# Mutations at the interface of a minibinder and MOB kinase activator-like 1A

The binder covered a largely helical surface of MOB kinase activator-like 1A, where a hydrophobic patch lay among acidic and polar side chains. All effects on binding described here, like the structures themselves, came from computational prediction and not from experiment.

Target sequence: MSRNQKTFRPKKNAPSGNKGVQLKKHIDSTLGSGNLRDAVRLPPGEDLNEWLAVNTVDFFNQVNILYGTLMEFCTPATCPTMSAGPKFEYRWADGVQIKKPIEVSAPKYVEYLMDWIEAQLDDESIFPQKIGTSFPQNFKEVVKTIFKRLFRVYAHIYHSHFQKIVSLKEEAHLNTCFKHFTLFTSEFKLIDKAELAPLIDLIESIVSVC

Starting binder sequence: MRFYYFLQELFERFLELYKSVNYILKEYGGYLSEDERKFLRRFRRRLFYILFALNDIRRRLYFRRLRRRRRQ

A model of the two together, with the target as the first chain:
Amino acid sequence: MSRNQKTFRPKKNAPSGNKGVQLKKHIDSTLGSGNLRDAVRLPPGEDLNEWLAVNTVDFFNQVNILYGTLMEFCTPATCPTMSAGPKFEYRWADGVQIKKPIEVSAPKYVEYLMDWIEAQLDDESIFPQKIGTSFPQNFKEVVKTIFKRLFRVYAHIYHSHFQKIVSLKEEAHLNTCFKHFTLFTSEFKLIDKAELAPLIDLIESIVSVC
Amino acid sequence: MRFYYFLQELFERFLELYKSVNYILKEYGGYLSEDERKFLRRFRRRLFYILFALNDIRRRLYFRRLRRRRRQ
């Protein structure tokens, strides 16, 4: 599966009115997929940093939950490196305790990543709890680092575990979450184009349709 | 309290259960019968939906608060 870059099957299996087709249409309309681009925009009168903070927590939670379904199958034996296909490997560094990037297995990389993000979210000097307390001047740069690293988890899932996601019947949730993530990060320019390379075809398909 | 912390405590409690189920399946799956593994995977799927629902509830409440503030 890791080489399959398409996330959806192009052909429908049955005539119009089939229950499978009706359920898929209902799920798509219930999720509000036609309005996702509007849903990611900064609401009028709302502070940009507050909007980024609320959504950072939401996207962190979504990635954490999605990867959790794969922990049984994403092991040091199956994923000895953190990779997104044969061209992209990631090494871990946090810039504090681990300054020189180290090669680790995918599950260890995700463990380090999630622990690092949680530490950012719990740090009052970065994510203040009290309404009215100012965000730090570098807040957007912290947010950009978080989203870049979350993207790497999506890239690993799509390249290394998509067939498992399909077998678990979670592909609709994954695709909806990634579509939302992609539109949000595009709206606020949170991830540099070079970092998007492992999933660029999927991303361009999402951005052009939405 | 800022809204991004709203419901986070409840979310974290369910996340720990979810992680525990994943740990059991990963580390002890070989000691389980097929029926026991099926039960745990069904339970995990329930936790999956609860966790996503908590995030969705937070999002909906956030937008309702914005609409109320504009009316005032």
């Amino acid at each position: 599966m890791s080489r399959n870059q398409k996330t959806f099957r192009p052909k429908k299996n049955a005539p119009s009115g089939n229950k499978g087709v009706q359920l898929k249409k209902h799920i798509d309309s219930t999720l509000g997929s036609g309005n996702l681009r509007d849903a990611v925009r900064l609401p009028p009168g709302e502070d940009l940093n507050e909007w980024l903070a609320v959504n950072t927590v939401d996207f962190f939670n979504q990635v954490n939950i999605l990867y959790g379904t794969l922990m049984e199958f994403c092991t040091p034996a199956t994923c000895p490196t953190m990779s997104a296909g044969p061209k992209f490997e990631y090494r871990w560094a946090d810039g504090v305790q681990i300054k020189k990037p180290i090669e680790v297995s995918a599950p260890k990389y995700v463990e380090y990543l999630m622990d690092w993000i949680e530490a950012q979210l719990d740090d009052e000097s970065i994510f203040p709890q009290k309404i009215g307390t100012s965000f730090p001047q570098n807040f957007k740069e912290v947010v950009k680092t978080i989203f870049k690293r979350l993207f790497r988890v999506y890239a690993h899932i799509y390249h290394s575990h998509f067939q498992k996601i399909v077998s678990l019947k979670e592909e609709a949730h994954l695709n909806t979450c990634f579509k939302h993530f992609t539109l949000f990060t595009s709206e606020f320019k949170l991830i540099d184009k070079a970092e998007l390379a492992p999933l660029i075809d999927l991303i361009e398909s999402i951005v052009s349709v939405c | 309290m800022r809204f991004y912390y709203f419901l986070q405590e409840l979310f974290e409690r369910f996340l720990e259960l979810y992680k525990s189920v994943n740990y059991i399946l990963k580390e002890y799956g070989g000691y389980l019968s097929e029926d026991e593994r099926k039960f745990l995977r069904r339970f995990r799927r329930r936790l999956f939906y609860i966790l996503f629902a908590l995030n969705d509830i937070r999002r909906r409440l956030y937008f309702r608060r914005l609409r109320r503030r504009r009316r005032q």

The 72-residue binder met the target with two helices. Its first placed Tyr18 against target Ile65 and Gly68. Its second ran from target Glu72, across the central patch around Ile65, Leu66 and His173, and on past Asp58 to Trp51. Each variant was made from the running best and compared with it. All mutations were in the binder.

## The central patch and its borders

Y49G was predicted to destabilize the complex. Binder Tyr49 had rested against target His173, whereas glycine only grazed target Leu23, and the binder shifted. Removing the ring probably cost useful packing in this setting, and the starting design was retained.

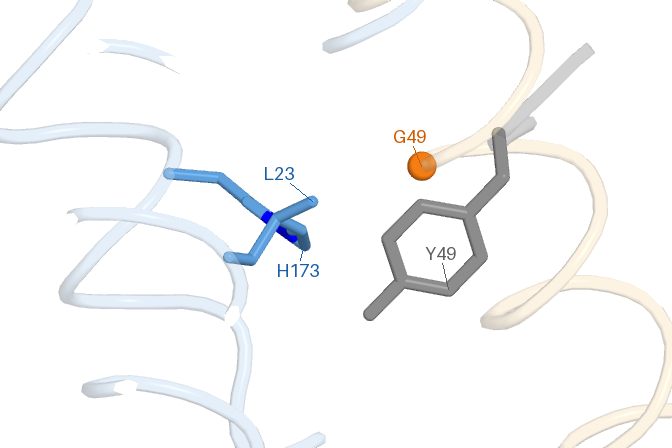
Y49G near target Leu23 and His173, with the old side chain in gray, the new in orange and target residues in blue. Here and below, any dashes link polar atoms that lie close in one sampled model; some don't hold up in repeat predictions, and the text doesn't count them.

N22E+L25H+R59A was predicted to destabilize the complex greatly. Binder Asn22 had hydrogen-bonded to the backbone of target Gly68, while binder Arg59 had formed a salt bridge with target Asp58 and a hydrogen bond with His180. Alanine can make neither arginine interaction, but the variant could not be placed reliably, leaving the cause uncertain.

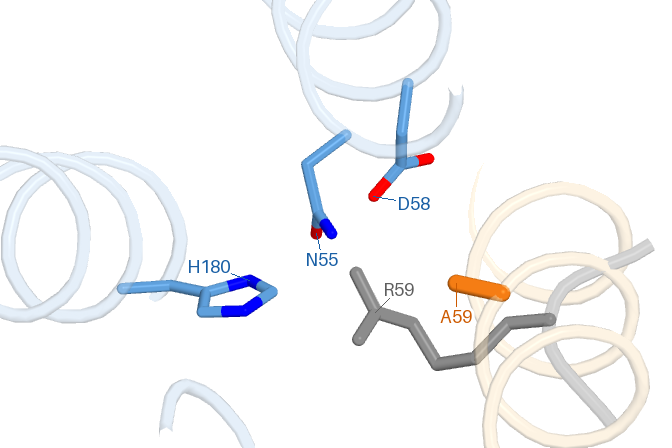
R59A with target Asn55, Asp58 and His180.

R45L+F48V was predicted to stabilize the complex and became the running best. Binder Leu45 exchanged arginine's salt bridge to target Glu170 and hydrogen bond to the Leu168 backbone for packing against Lys169 and Glu170. Binder Val48 kept target Ile65, Glu170 and His173 but no longer reached Leu66 or Thr69. As the binder shifted, its Tyr18 and Arg44 gained packing against target Thr69, suggesting that smaller side chains let the helices settle more favorably.

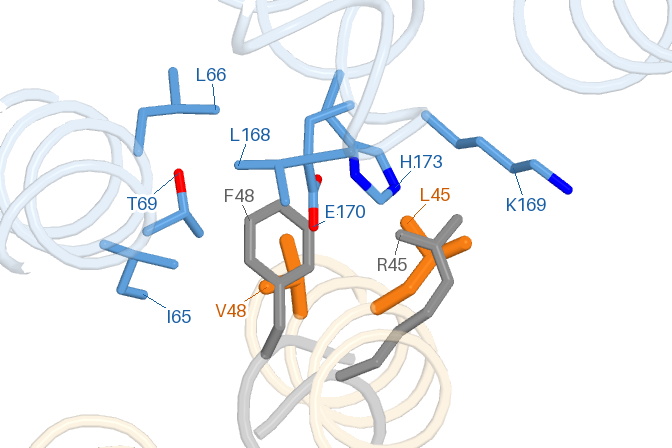
R45L+F48V among target Ile65, Thr69, Lys169, Glu170 and His173.

For V48I+F52E, the prediction was a large destabilization. Binder Phe52 had nestled among target Gln62, Ile65, Leu66, His173 and Cys177; glutamate reached only His173, to which it hydrogen-bonded. Binder Ile48 retained only target Ile65. A carboxylate is costly to bury and probably suited this patch poorly, although the two mutations were not separated.

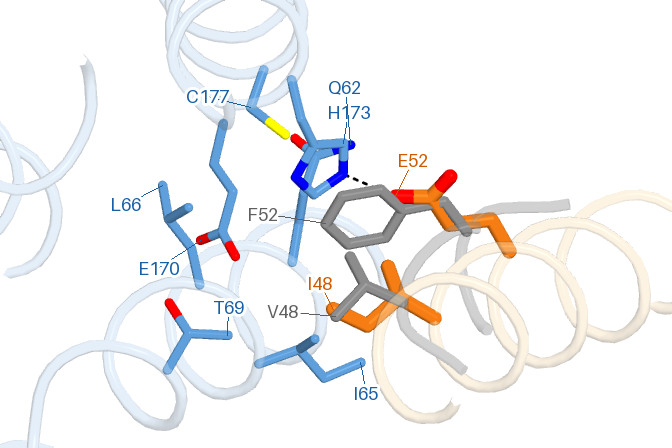
V48I+F52E beside target Ile65, Leu66, His173 and Cys177.

F11V+L25V+N55M was predicted to destabilize the complex severely. Shortening binder Phe11 removed its contact with target Asn61. Binder Met55 only brushed target Asp58, where asparagine had packed, while binder Val25 moved against target Glu72. The binder also shifted and lost its hydrogen bond to target Gly68, so the damage may have been spread across the interface.

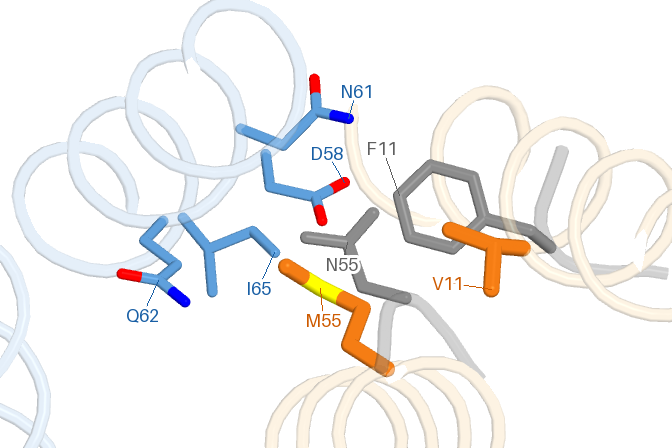
F11V and N55M near target Asp58, Asn61, Gln62 and Ile65.

With L45R+N55R+R59D, the complex was predicted to be far less stable. Binder Asp59 put a negative charge beside target Asp58, replacing a salt bridge with a likely repulsion. Binder Arg55 lost the packing against that same aspartate. The restored binder Arg45 hydrogen-bonded to the backbone of target Lys169 without recovering its original salt bridge.

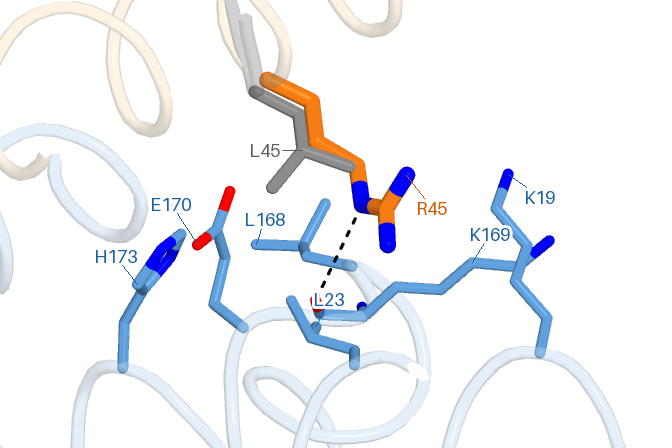
L45R with target Leu168, Lys169, Glu170 and His173.

## Along the second helix

F52V+Y62L+R65T produced a large predicted destabilization. Binder Val52 touched target Leu23 and His173 but left most of the central patch, probably because it was too short to span it. Binder Leu62 kept tyrosine's contact with target Val54 but lacked the hydrogen bond to Glu50. Binder position 65, only marginally involved as arginine, had no consistent contact as threonine.

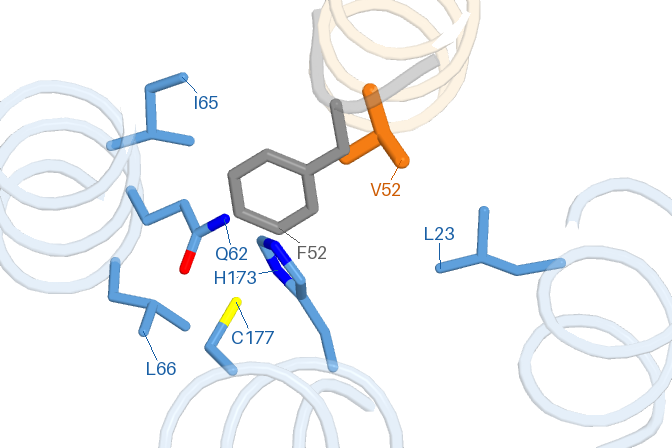
F52V among target Leu23, Gln62, Ile65, Leu66, His173 and Cys177.

R58D+R69W+R70L was predicted to destabilize the complex. Binder Arg69 had leaned on target Ile131, binder Arg70 had hydrogen-bonded to the backbone of target Gly45, and binder Arg58 had skimmed the surface near target Asp58. None of the replacements held a contact. Removing positive charge beside this acidic region may also have contributed.

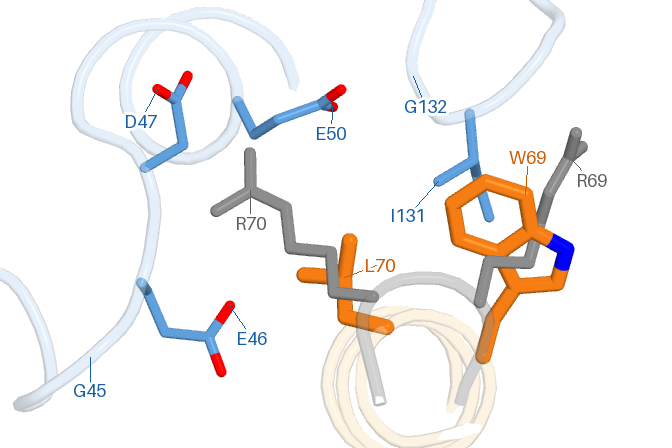
R69W and R70L near target Gly45, Glu46, Glu50 and Ile131.

R44Y+Y62Q+F63W was predicted to be strongly destabilizing. Binder Arg44 had paired with target Glu72, while binder Tyr62 and Phe63 had together engaged target Glu50, Trp51 and Val54. The mutations thus altered both ends of the interface, and no dependable arrangement emerged from which to read the new contacts.

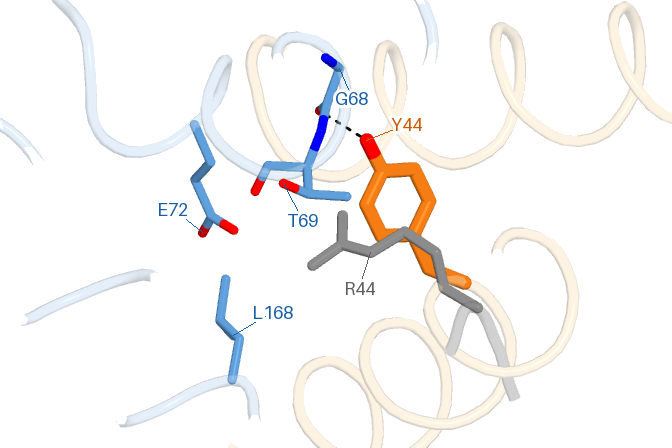
R44Y with target Gly68, Thr69, Glu72 and Leu168.

F52L+R69I+R70L left predicted stability about unchanged and was not carried forward. Binder Leu52 retained target Gln62, His173 and Cys177 while giving up Ile65 and Leu66, so leucine apparently filled enough of the patch. Near the binder's end, Leu70 lost the hydrogen bond to target Gly45 but took over from position 69 in packing against target Ile131.

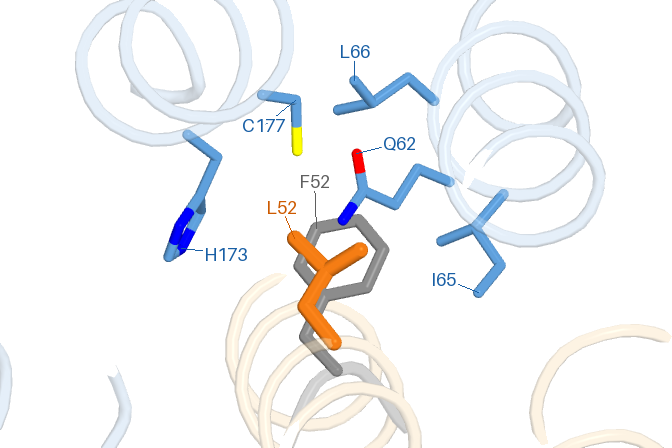
F52L beside target Gln62, Ile65, Leu66, His173 and Cys177.

R41I+R44F was predicted to destabilize the complex greatly. Both binder arginines had formed salt bridges with target Glu72, with additional packing on Thr69, Phe73 and Leu168. The variant's position on the target was unresolved, but hydrophobic side chains cannot pair with glutamate, making lost charge complementarity a plausible cause.

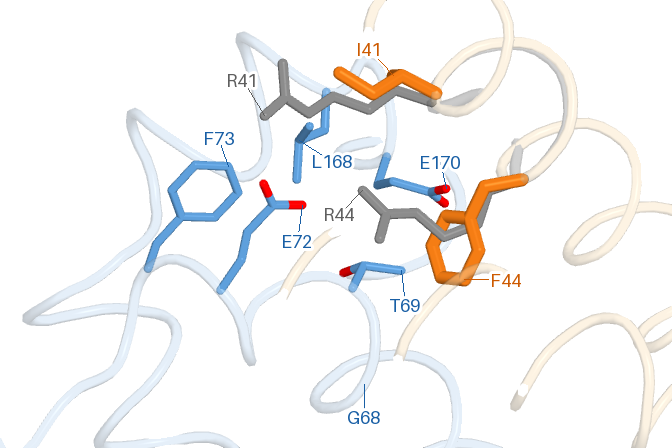
R41I+R44F, superimposed on the earlier design's pose, near target Thr69, Glu72, Phe73 and Leu168.

Y28H+L45V+Y49G was predicted to stabilize the complex, and all three mutations entered the running best. Binder Val45 packed against target Lys169 and Glu170 as leucine had, and binder position 28 remained off the interface. Binder Tyr49 had by now only a glancing contact with target His173, as did its replacement, which may explain why glycine was tolerated here despite its earlier cost. A shift brought binder Leu25 against target Glu72, but the contacts did not clearly account for the gain.

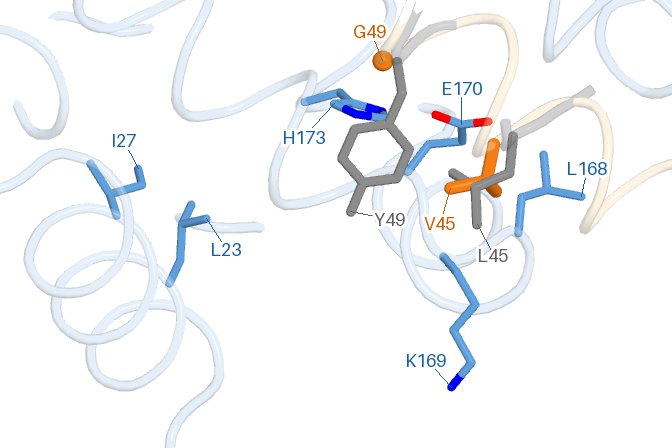
L45V and Y49G near target Leu23, Lys169, Glu170 and His173.

## The target helix bearing Asp58 and Ile65

For Y18L+F52Y+R70N, a large destabilization was predicted. Binder Tyr18 had hydrogen-bonded to the backbone of target Ile65 and Thr69, whereas leucine made no lasting contact. Binder Tyr52 gained a hydrogen bond to target His173 but lost Gln62, Leu66 and Cys177, perhaps because its hydroxyl displaced the ring. Binder Asn70 also lacked the salt bridge that arginine had formed with target Glu46.

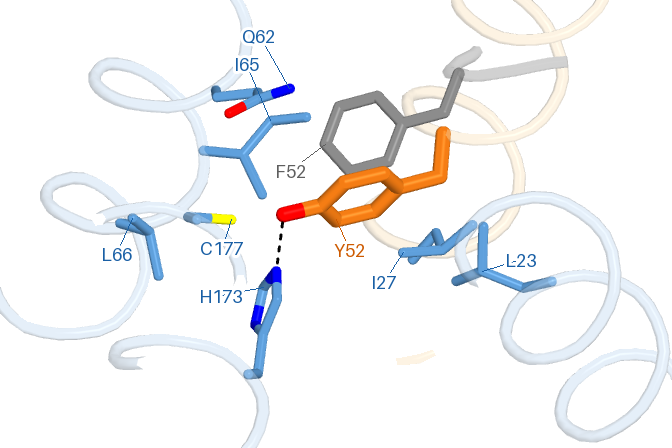
F52Y among target Gln62, Ile65, Leu66, His173 and Cys177.

N55H made no appreciable difference to predicted stability and was not kept. Binder His55 preserved the packing against target Asp58 and added a hydrogen bond to it. With the accompanying shift, binder Arg59 gained a hydrogen bond to target Asn55, while binder Tyr62 lost its bond to target Glu50. These changes may have offset each other.

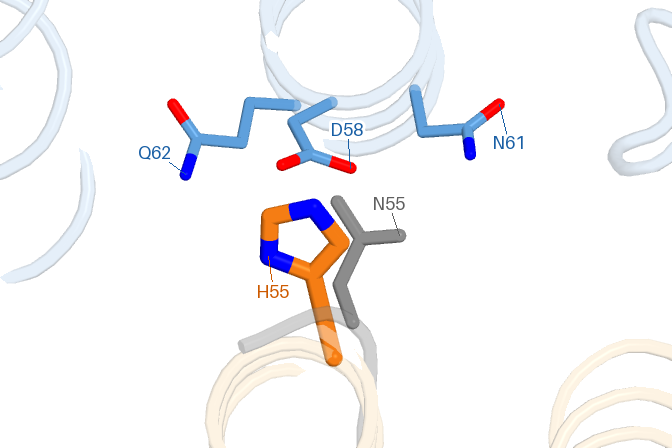
N55H with target Asp58, Asn61 and Gln62.

R42D+R44F+R59M was predicted to destabilize the complex severely. Binder Phe44 and Met59 still packed against the target but could not reproduce the salt bridges to its Glu72 and Asp58, and binder Asp42 lost contact with target Lys169. The binder adopted a different pose, consistent with the arginines having helped to orient it.

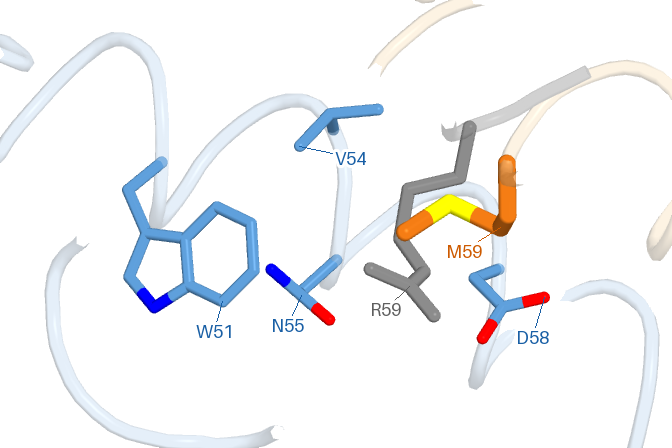
R59M near target Trp51, Val54, Asn55 and Asp58.

L25H+R42H+F52T gave a complex predicted to be much less stable. Binder His25 added a hydrogen bond to target Glu72, but binder His42 left target Lys169, and binder Thr52 kept only a faint contact with target Ile65. The binder sat differently on the target. As with valine, a short side chain at position 52 probably left the central patch underfilled.

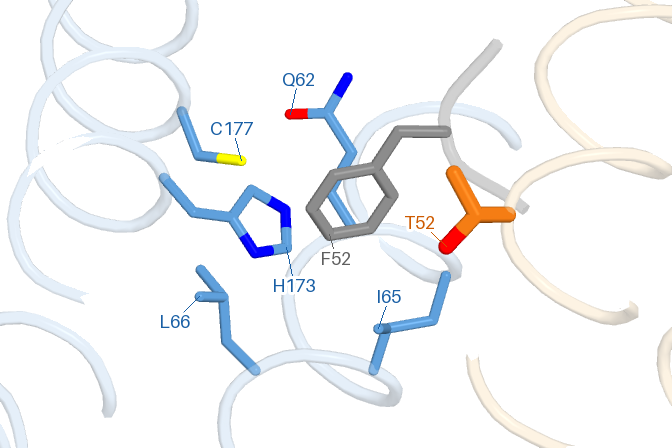
F52T beside target Gln62, Ile65, Leu66, His173 and Cys177.

N55I was predicted to stabilize the complex and joined the running best. Binder Ile55 lay against target Asp58 as asparagine had, while binder Tyr62 and Phe63 gained packing against target Glu50. Here the gain belonged to a single mutation. Isoleucine is more compatible with a helix than asparagine and cheaper to remove from water, either of which might have helped. Methionine shares these traits, but it had scarcely reached the target and had been tried only alongside other mutations.

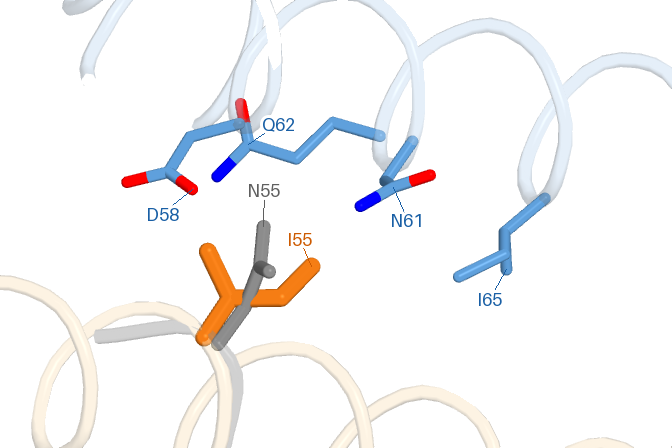
N55I with target Asp58, Asn61, Gln62 and Ile65.

Y18F+F52L was predicted to leave stability essentially unchanged and was not adopted. Binder Phe18 lost tyrosine's backbone hydrogen bonds yet packed against target Ile65, Gly68 and Thr69, suggesting that the ring mattered more than the hydroxyl. Binder Leu52 again held target Gln62, His173 and Cys177. New packing elsewhere, including binder Val48 against target Glu170, may have compensated for the losses.

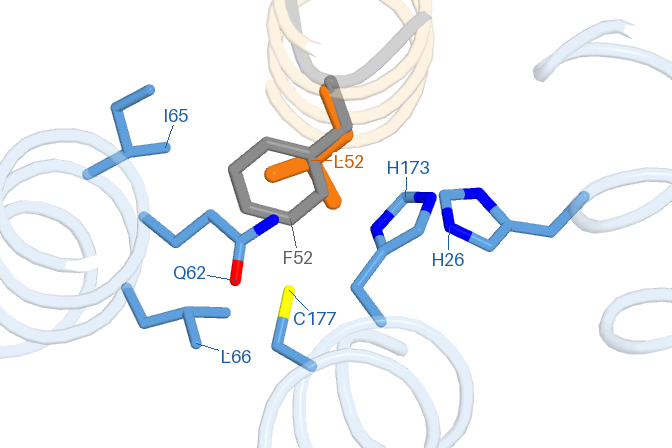
F52L among target His26, Gln62, Ile65, Leu66, His173 and Cys177.

## The interface as a whole

The best design overall carried Y28H+R45V+F48V+Y49G+N55I. It was predicted to form a far more stable complex than the starting binder, and its interface was modelled with confidence.

Final binder sequence: MRFYYFLQELFERFLELYKSVNYILKEHGGYLSEDERKFLRRFRVRLVGILFALIDIRRRLYFRRLRRRRRQ

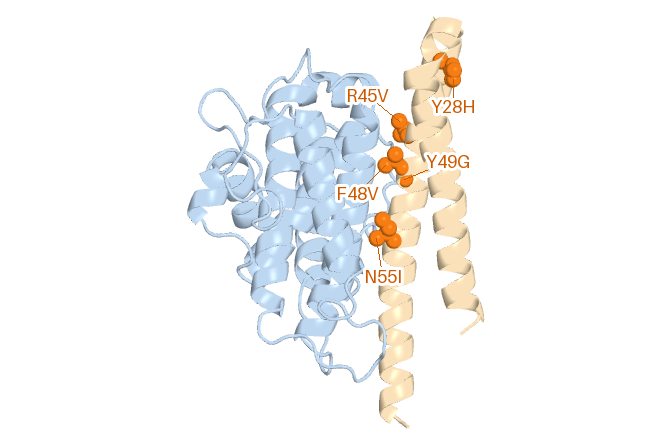
The final complex, with the target in pale blue, the binder in pale orange and side chains that differ from the start as orange spheres.

The predictions favored a hydrophobic center flanked by positive charge. Binder position 52 accepted phenylalanine or leucine against target Gln62, His173 and Cys177, and binder position 18 accepted tyrosine or phenylalanine beside target Ile65 and Thr69. Aliphatic side chains suited the binder positions along the second helix: leucine or valine at 45, valine at 48 and isoleucine at 55, although only the last was tested alone.

At the flanks, the favored designs kept binder Arg41 and Arg44 near target Glu72 and Thr69, binder Arg59 paired with target Asp58, and binder Tyr62 and Phe63 over target Glu50, Trp51 and Val54. The predictions argued against short, polar or charged side chains at binder position 52, against removing the ring at 18, and against neutral or acidic replacements for those flanking arginines. These cautions rested on variants with several mutations, so each individual cost remained an inference.